User: What surface does this 72-residue minibinder cover on its target, the nickel uptake substrate-specific transmembrane region from Planctomycetota?

Target: MHPVAMMNRSTYYVAVALCFAICTGCSDGGPELASVTGVVTIDGRPIPNAVLTFVPEEGSPSYGQTSRDGHYALMFTDTKQGAMLGTHQVSIEMQRISKEEMAEMKAQGMEVPDKSVDIPKAYRQPGALTAEVKRGSNAIDFHLEAKTK

Starting binder: DEKFNLSEESIKRLRRIYRLINYAKYSGELTEEITKKAYEAARKVFEENGYKDVSSKTIIRVMFEAYVEGLQ

Folding the sequences together gives this model.
């Protein structure tokens, strides 16, 4: 990290911004948010690169994406973590990769999986999953099953 | 809080760039080369729409907004 951070202003700015994991407190008077983290599994196995959307009854949604170990943390904006309080409808789907995106990943030397884990379409539907977000910190796990009706 | 008049095609390009960054990041494959190319591609989108010298913070915010719009 340290040599490249000192050598290229443009790369440094983007790299710092994209890799910056520190959650600084909000300075604005936006809605009250609560921290939401958790794990997503399918048949007991963690799911990487699953996209979660939490939609409250009123207000703005929050979004998360799972890492290699299936852990996620919700983002309300690009700089504000968490979700609004209350009941949320939750949908989970795999990040779909277009042919154009796959070609770009290969051009960058990235490993592109032959097949991703397939999540039943029911989990993408509004109302299939719900969550309650309470003031403070919320650990909310989703244990999915590959064979659902 | 800047607002930009970006074409639908430009918004789709920003969305695709952010999706690539996210995939690389959460797969543990994000490199400084990928990051640099993503930044330059996003900056070019703004320039093609007549916006110069847009800060990296603003570029990232607009890409995030394009990304989440595409989730809905």
């Amino acid at each position: 990290m340290h040599p490249v951070a000192m050598m290229n202003r443009s790369t440094y700015y983007v790299a710092v911004a994209l890799c910056f994991a520190i959650c600084t407190g909000c300075s604005d008077g936006g809605p009250e948010l609560a921290s939401v983290t958790g794990v997503v599994t399918i048949d007991g196995r963690p799911i990487p690169n699953a996209v979660l959307t939490f939609v409250p009854e009123e207000g703005s949604p929050s979004y998360g994406q799972t890492s290699r170990d299936g852990h996620y943390a919700l983002m309300f904006t690009d700089t504000k973590q968490g979700a609004m309080l209350g009941t949320h409808q939750v949908s989970i789907e795999m990040q779909r990769i277009s042919k154009e995106e796959m070609a770009e990943m290969k051009a960058q030397g990235m490993e592109v999986p032959d097949k991703s884990v397939d999540i039943p379409k029911a989990y993408r539907q509004p109302g299939a999953l719900t969550a309650e977000v309470k003031r403070g910190s919320n650990a909310i796990d989703f244990h999915l099953e590959a064979k659902t009706k | 809080d800047e607002k930009f008049n970006l074409s639908e095609e430009s918004i789709k390009r920003l969305r695709r760039i952010y999706r690539l960054i996210n995939y690389a990041k959460y797969s543990g494959e994000l490199t400084e080369e990928i990051t640099k190319k993503a930044y330059e591609a996003a900056r070019k989108v703004f320039e093609e729409n007549g916006y110069k010298d847009v800060s990296s913070k603003t570029i990232i915010r607009v890409m995030f907004e394009a990304y989440v719009e595409g989730l809905q």

Model: Its first helix lies across the target's strand residues Asn49 and Gln65 and a stretch from Gln95 to Met110 that is rich in methionine and glutamate. The third helix covers the target's Val51, Tyr63, Thr77 and Asp78, while the second touches Met110 and the N-terminal segment. All structures and binding outcomes here are computed, not measured. Each mutant is compared with the parent, the best design up to that point.

User: What happens with N22D, E29Y, L30T and L71F?

Model: The mutant comes out far behind in the prediction. In the parent, Asn22 hydrogen-bonds to the target's Gln65, and Leu71 rests against its Val51 and Tyr63, while Glu29 and Leu30 make little or no contact. The mutant cannot be placed reliably, so no single substitution can be blamed.

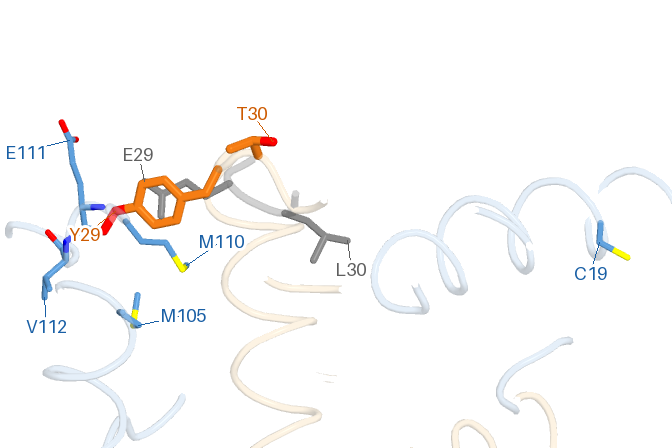
E29Y and L30T near the target's Met110, Glu111 and Val112, with old side chains gray, new ones orange and target residues blue. Here and below, any dashes link polar atoms that lie close in one sampled model; a bond that most other predictions lack is treated as absent in the text.

User: And I21S with A24D?

Model: That pair falls behind. The binder's Ser21 loses isoleucine's faint touch on the target's Leu18. Asp24 keeps alanine's contact with the target's Met110 and adds a salt bridge to Arg68, but the binder shifts and its Tyr23 leaves the target's Ile97. A charge beside greasy methionine may cost more than the bridge repays.

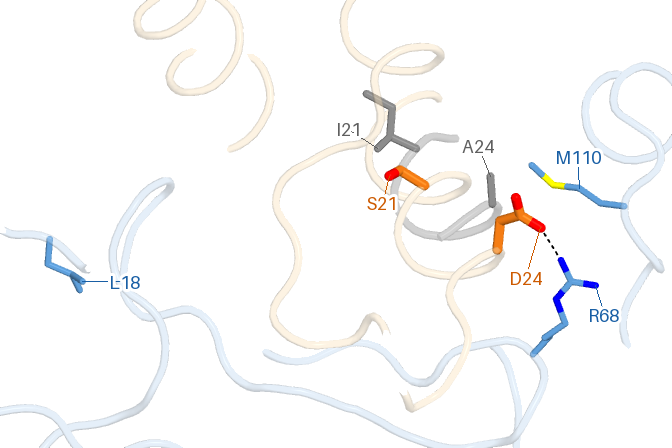
A24D and I21S with the target's Leu18, Arg68 and Met110.

User: How about S27T and I34V?

Model: The prediction puts them behind the parent. The binder's Ser27 hydrogen-bonds to the target's Asn49, whereas threonine only leans against it. The smaller Val34 still reaches the target's Met110. The lost bond or the reduced bulk could be responsible, despite new contacts elsewhere.

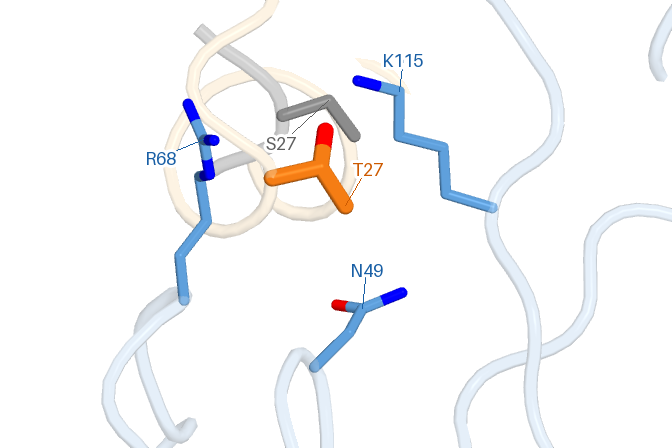
S27T with the target's Asn49, Arg68 and Lys115.

User: What do Y23T and K36L do?

Model: This mutant comes out behind. The binder's Tyr23 spans the target's Asn49, Gln95, Ile97 and Met105, and threonine retains only Ile97. Position 36 trades the target's Thr11 for Tyr12. Losing the broad aromatic ring seems the likelier cause.

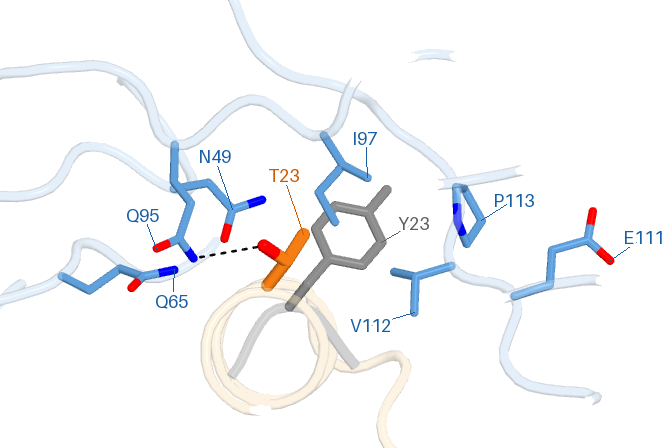
Y23T among the target's Asn49, Gln95 and Ile97.

User: And R19S with V68D?

Model: They land far behind, with no dependable placement. The parent's Arg19 hydrogen-bonds with the target's Gln95 and Arg96 and forms a salt bridge to Glu101, while its Val68 lies against the target's Tyr63. Serine lacks arginine's reach, and aspartate would put a charge beside an aromatic ring; either might matter.

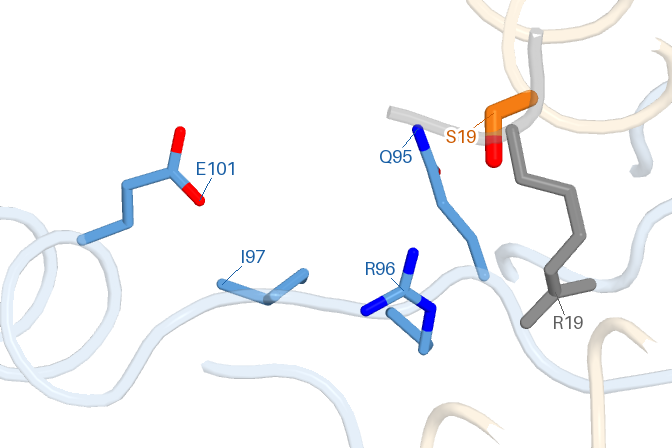
R19S with the target's Gln95, Arg96, Ile97 and Glu101.

User: What about L71F with Q72N?

Model: The mutant trails in the prediction. The binder's Phe71 meets the target's Val51 and Tyr63 just as leucine does, but the shorter Asn72 loses glutamine's hydrogen bond to Tyr63. As the binder shifts, its Tyr26 also loses a backbone bond to the target's Arg68.

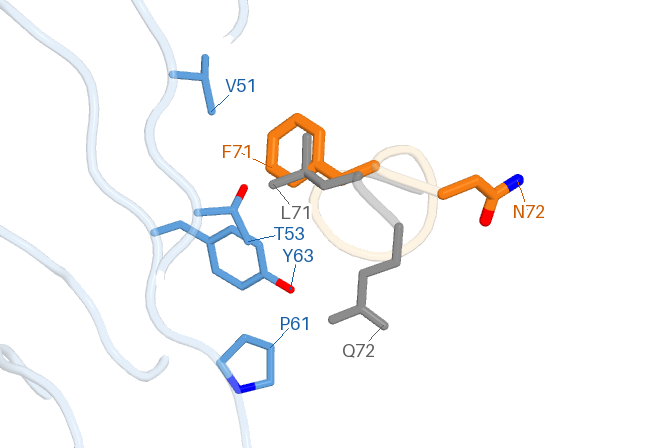
L71F and Q72N with the target's Val51, Thr53, Pro61 and Tyr63.

User: How do Y23E and L30T fare?

Model: They come out far behind, and no trustworthy complex emerges. The parent's Leu30 has no lasting target contact, so suspicion falls on replacing its Tyr23. Glutamate would bring a charge to the target's nonpolar Ile97 and Met105, though Thr30 is not cleared.

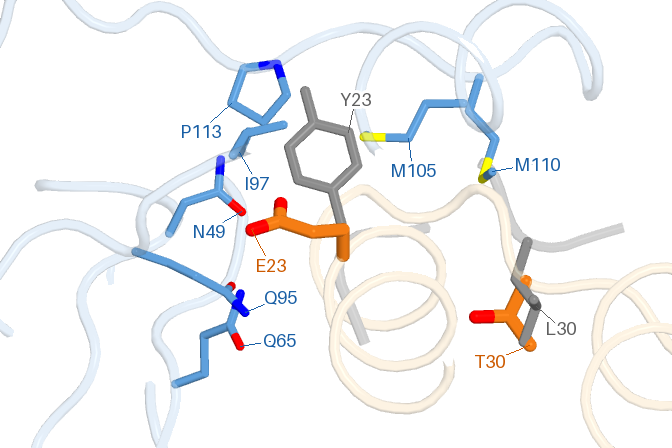
Y23E and L30T near the target's Gln95, Ile97, Met105 and Met110.

User: And R19Q, A24F, I34M and F64L together?

Model: This combination also falls far behind. It alters the binder's polar links at Arg19, the contacts of its Ala24 and Ile34 with the target's Met110, and that of its Phe64 with the target's Thr77 and Asp78. With the mutant's position uncertain, contacts cannot identify the cause.

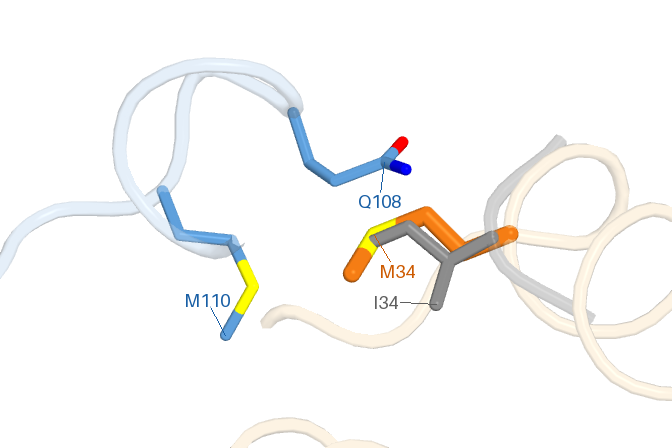
I34M near the target's Gln108 and Met110, with the mutant laid onto the parent's pose.

User: What about R19L and K36E?

Model: The prediction is about level with the parent. The binder's Leu19 replaces arginine's polar bonds with close contact against the target's Gln95 and Glu101. Glu36 leaves the target's Thr11 and merely grazes Asn8. Arginine appears replaceable, perhaps helped by a new salt bridge from the binder's Glu29 to the target's Arg68.

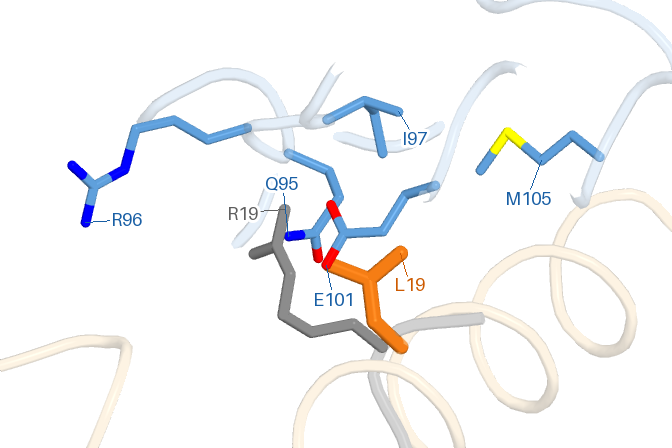
R19L with the target's Gln95, Arg96, Ile97 and Glu101.

User: And Y26M with F64Y?

Model: There is little change. The binder's Met26 loses the target's Thr66 but keeps Gln65, Ser67 and the backbone bond to Arg68, which needs no particular side chain. Its Tyr64 only brushes the target's Asp78, where phenylalanine covers Thr77 too. New contacts along the first helix may compensate.

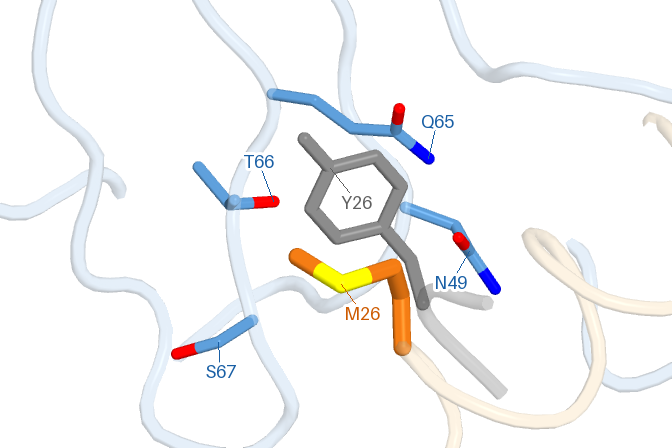
Y26M with the target's Asn49, Gln65, Thr66 and Ser67.

User: What do I34F and I60Y do?

Model: The mutant comes out ahead in the prediction and becomes the parent. The binder's Phe34 keeps the target's Met110 and adds Gln108, while position 60 moves from the target's Ala17 to Asp78. The binder's Arg16 also gains a salt bridge to the target's Glu101. Aromatic rings pair well with methionine, which may favor Phe34.

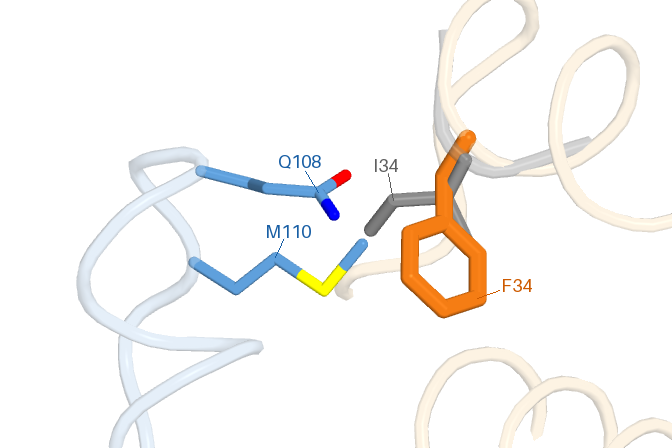
I34F with the target's Gln108 and Met110, the old binder laid onto the new pose.

User: What if K3D is combined with Y60I, restoring that isoleucine?

Model: It finishes about even, so the parent stays. The binder's position 3 is away from the target either way, and Ile60 has only a faint contact with the target's Asp78, where tyrosine sits closely. This suggests that Phe34 supplies most of the preceding gain.

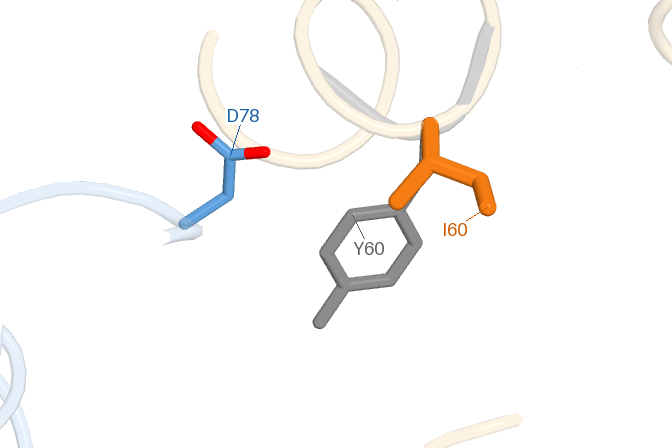
Y60I beside the target's Asp78.

User: And D1M, N22H, Y26H and E69I?

Model: Together they come out behind. The binder's His22 still bonds to the target's Gln65, through backbone, but loses asparagine's snug contact. His26 retains tyrosine's partners and adds hydrogen bonds to the target's Gln65 and Ser67. Binder positions 1 and 69 hardly engage. These contacts do not clearly explain the decline.

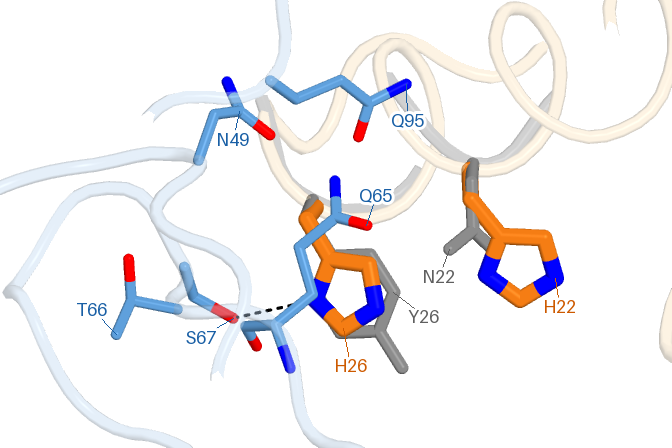
Y26H and N22H with the target's Gln65, Thr66 and Ser67.

User: How about R19Q with V68G?

Model: This pair moves ahead and is carried forward. The binder's Gln19 gives up arginine's polar bonds and rests against the target's Gln95, while the binder's Arg16 takes over the bond to Arg96's backbone. Gly68 swaps valine's contact with the target's Tyr63 for a backbone hydrogen bond, perhaps by letting the helix approach more closely. Neither substitution is isolated.

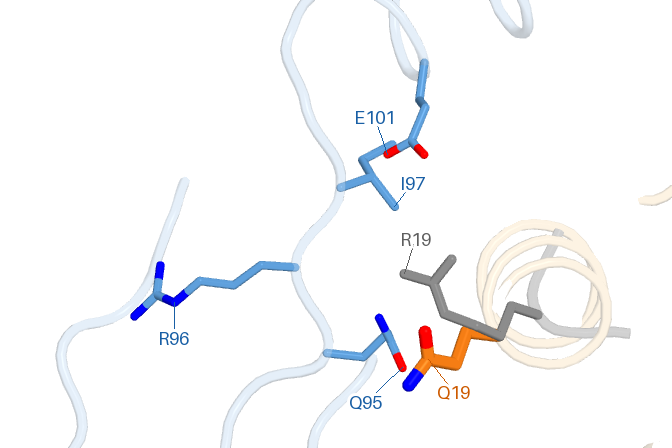
R19Q with the target's Gln95, Arg96, Ile97 and Glu101.

User: And A24W with S56E?

Model: The prediction places this mutant behind. Where the binder's Ala24 touches the target's Met110, tryptophan lies along Glu111, Val112 and Pro113 and bonds to Glu111's backbone. Binder position 56 stays clear of the target. The binder shifts and loses hydrogen bonds from its Arg16 and Asn22, so accommodating the ring may carry a cost here.

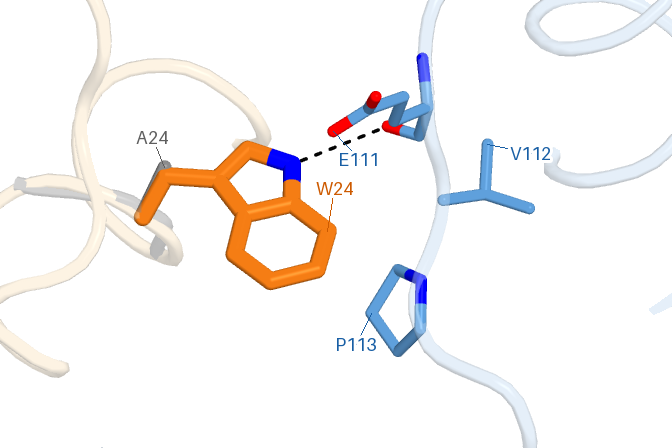
A24W with the target's Glu111, Val112 and Pro113, the old binder laid onto the new pose.

User: What about K57Q and L71W?

Model: They come out far behind, without a credible binding position. The parent's Lys57 has no persistent target contact, whereas its Leu71 fits against the target's Val51 and Tyr63. Tryptophan may be too bulky there.

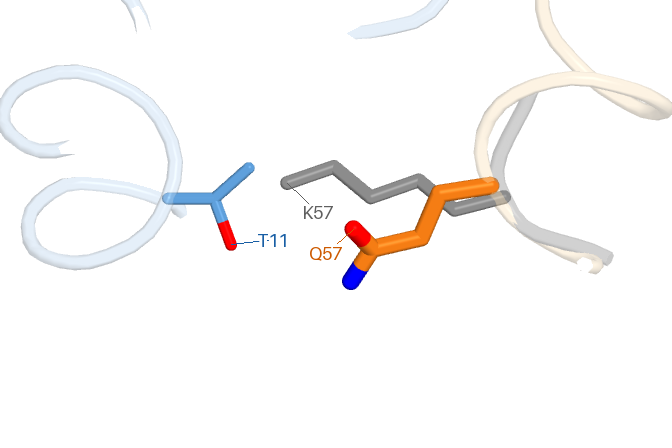
K57Q near the target's Thr11, with the mutant laid onto the parent's pose.

User: And A24W, E29L, S56E and Y60T?

Model: This mutant comes out ahead and becomes the parent. The binder's Trp24 now nestles among the target's Ile97, Met102, Met105, Met110 and Pro113, far beyond alanine's reach, and bonds to Glu111's backbone. Leu29 gives up glutamate's salt bridge to the target's Arg68 and lies against Glu111 and Pro113. The binder's Thr60 only skims the target's Asp78, and Glu56 remains out of contact. Since A24W and S56E trail by themselves, E29L, Y60T or both make the difference. Neighboring Leu29 plausibly helps the ring settle.

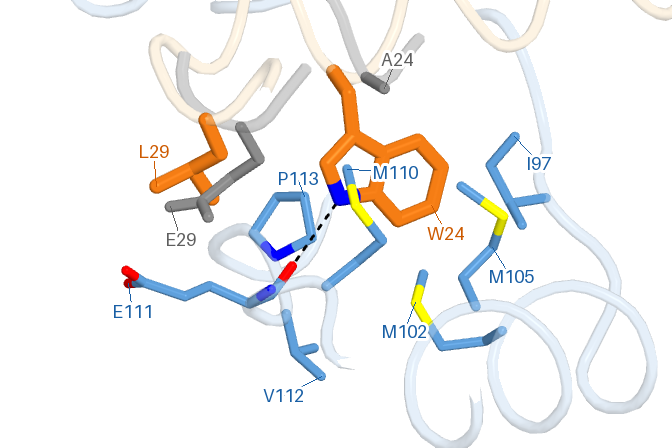
E29L and A24W with the target's Ile97, Met102, Met105, Met110, Glu111 and Pro113.

User: What do S27G and F34L do?

Model: They drop behind in the prediction. The binder's Gly27 loses serine's hydrogen bond to the target's Asn49 and its contact with Pro113. Leu34 keeps the target's Met110 but, unlike phenylalanine, misses Met105. Both losses may contribute.

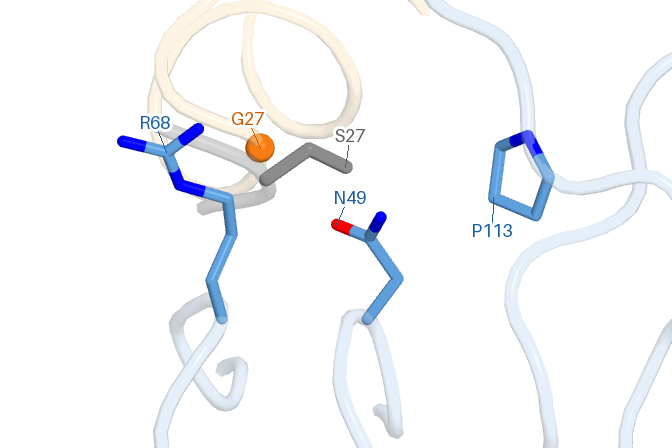
S27G with the target's Asn49, Arg68 and Pro113.

User: Which design is best overall?

Model: The one carrying R19Q, A24W, E29L, I34F, S56E, I60T and V68G. It comes out far ahead of the start in the prediction, with a confidently modelled interface.

Final binder: DEKFNLSEESIKRLRRIYQLINYWKYSGLLTEEFTKKAYEAARKVFEENGYKDVSEKTITRVMFEAYGEGLQ

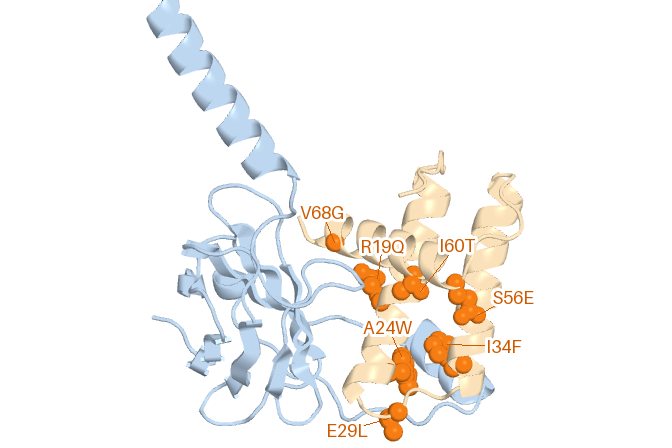
The final complex, with the target pale blue, the binder pale orange and side chains that differ from the start as orange spheres.

User: So what does this target want from a binder?

Model: The predictions favor aromatic cover for its nonpolar patch of Ile97, Met102, Met105, Met110 and Pro113. The binder supplies Tyr23, Phe34 and Trp24, the last coming out ahead only alongside Leu29 and Thr60.

Polar contacts border that patch. The binder's Ser27 bonds to the target's Asn49, and its Arg16 to Glu101 and the Arg96 backbone. Binder position 19 can be uncharged, and position 26, whose backbone bonds to the target's Arg68, tolerates methionine with Tyr64.

On the third helix, the favored design sets Gly68, Leu71 and Gln72 against the target's Tyr63, bonds Tyr67 to its Gln65, and spreads Phe64 over the loop from Met75 to Asp78.

The predictions argue against small or acidic residues at binder position 23, aspartate at 24 or 68, replacing Ser27, shrinking 34 and putting aromatic bulk at 71. Each of these appears only with other substitutions, so the warnings are inferences. Extra hydrogen bonds alone do not ensure better predicted binding.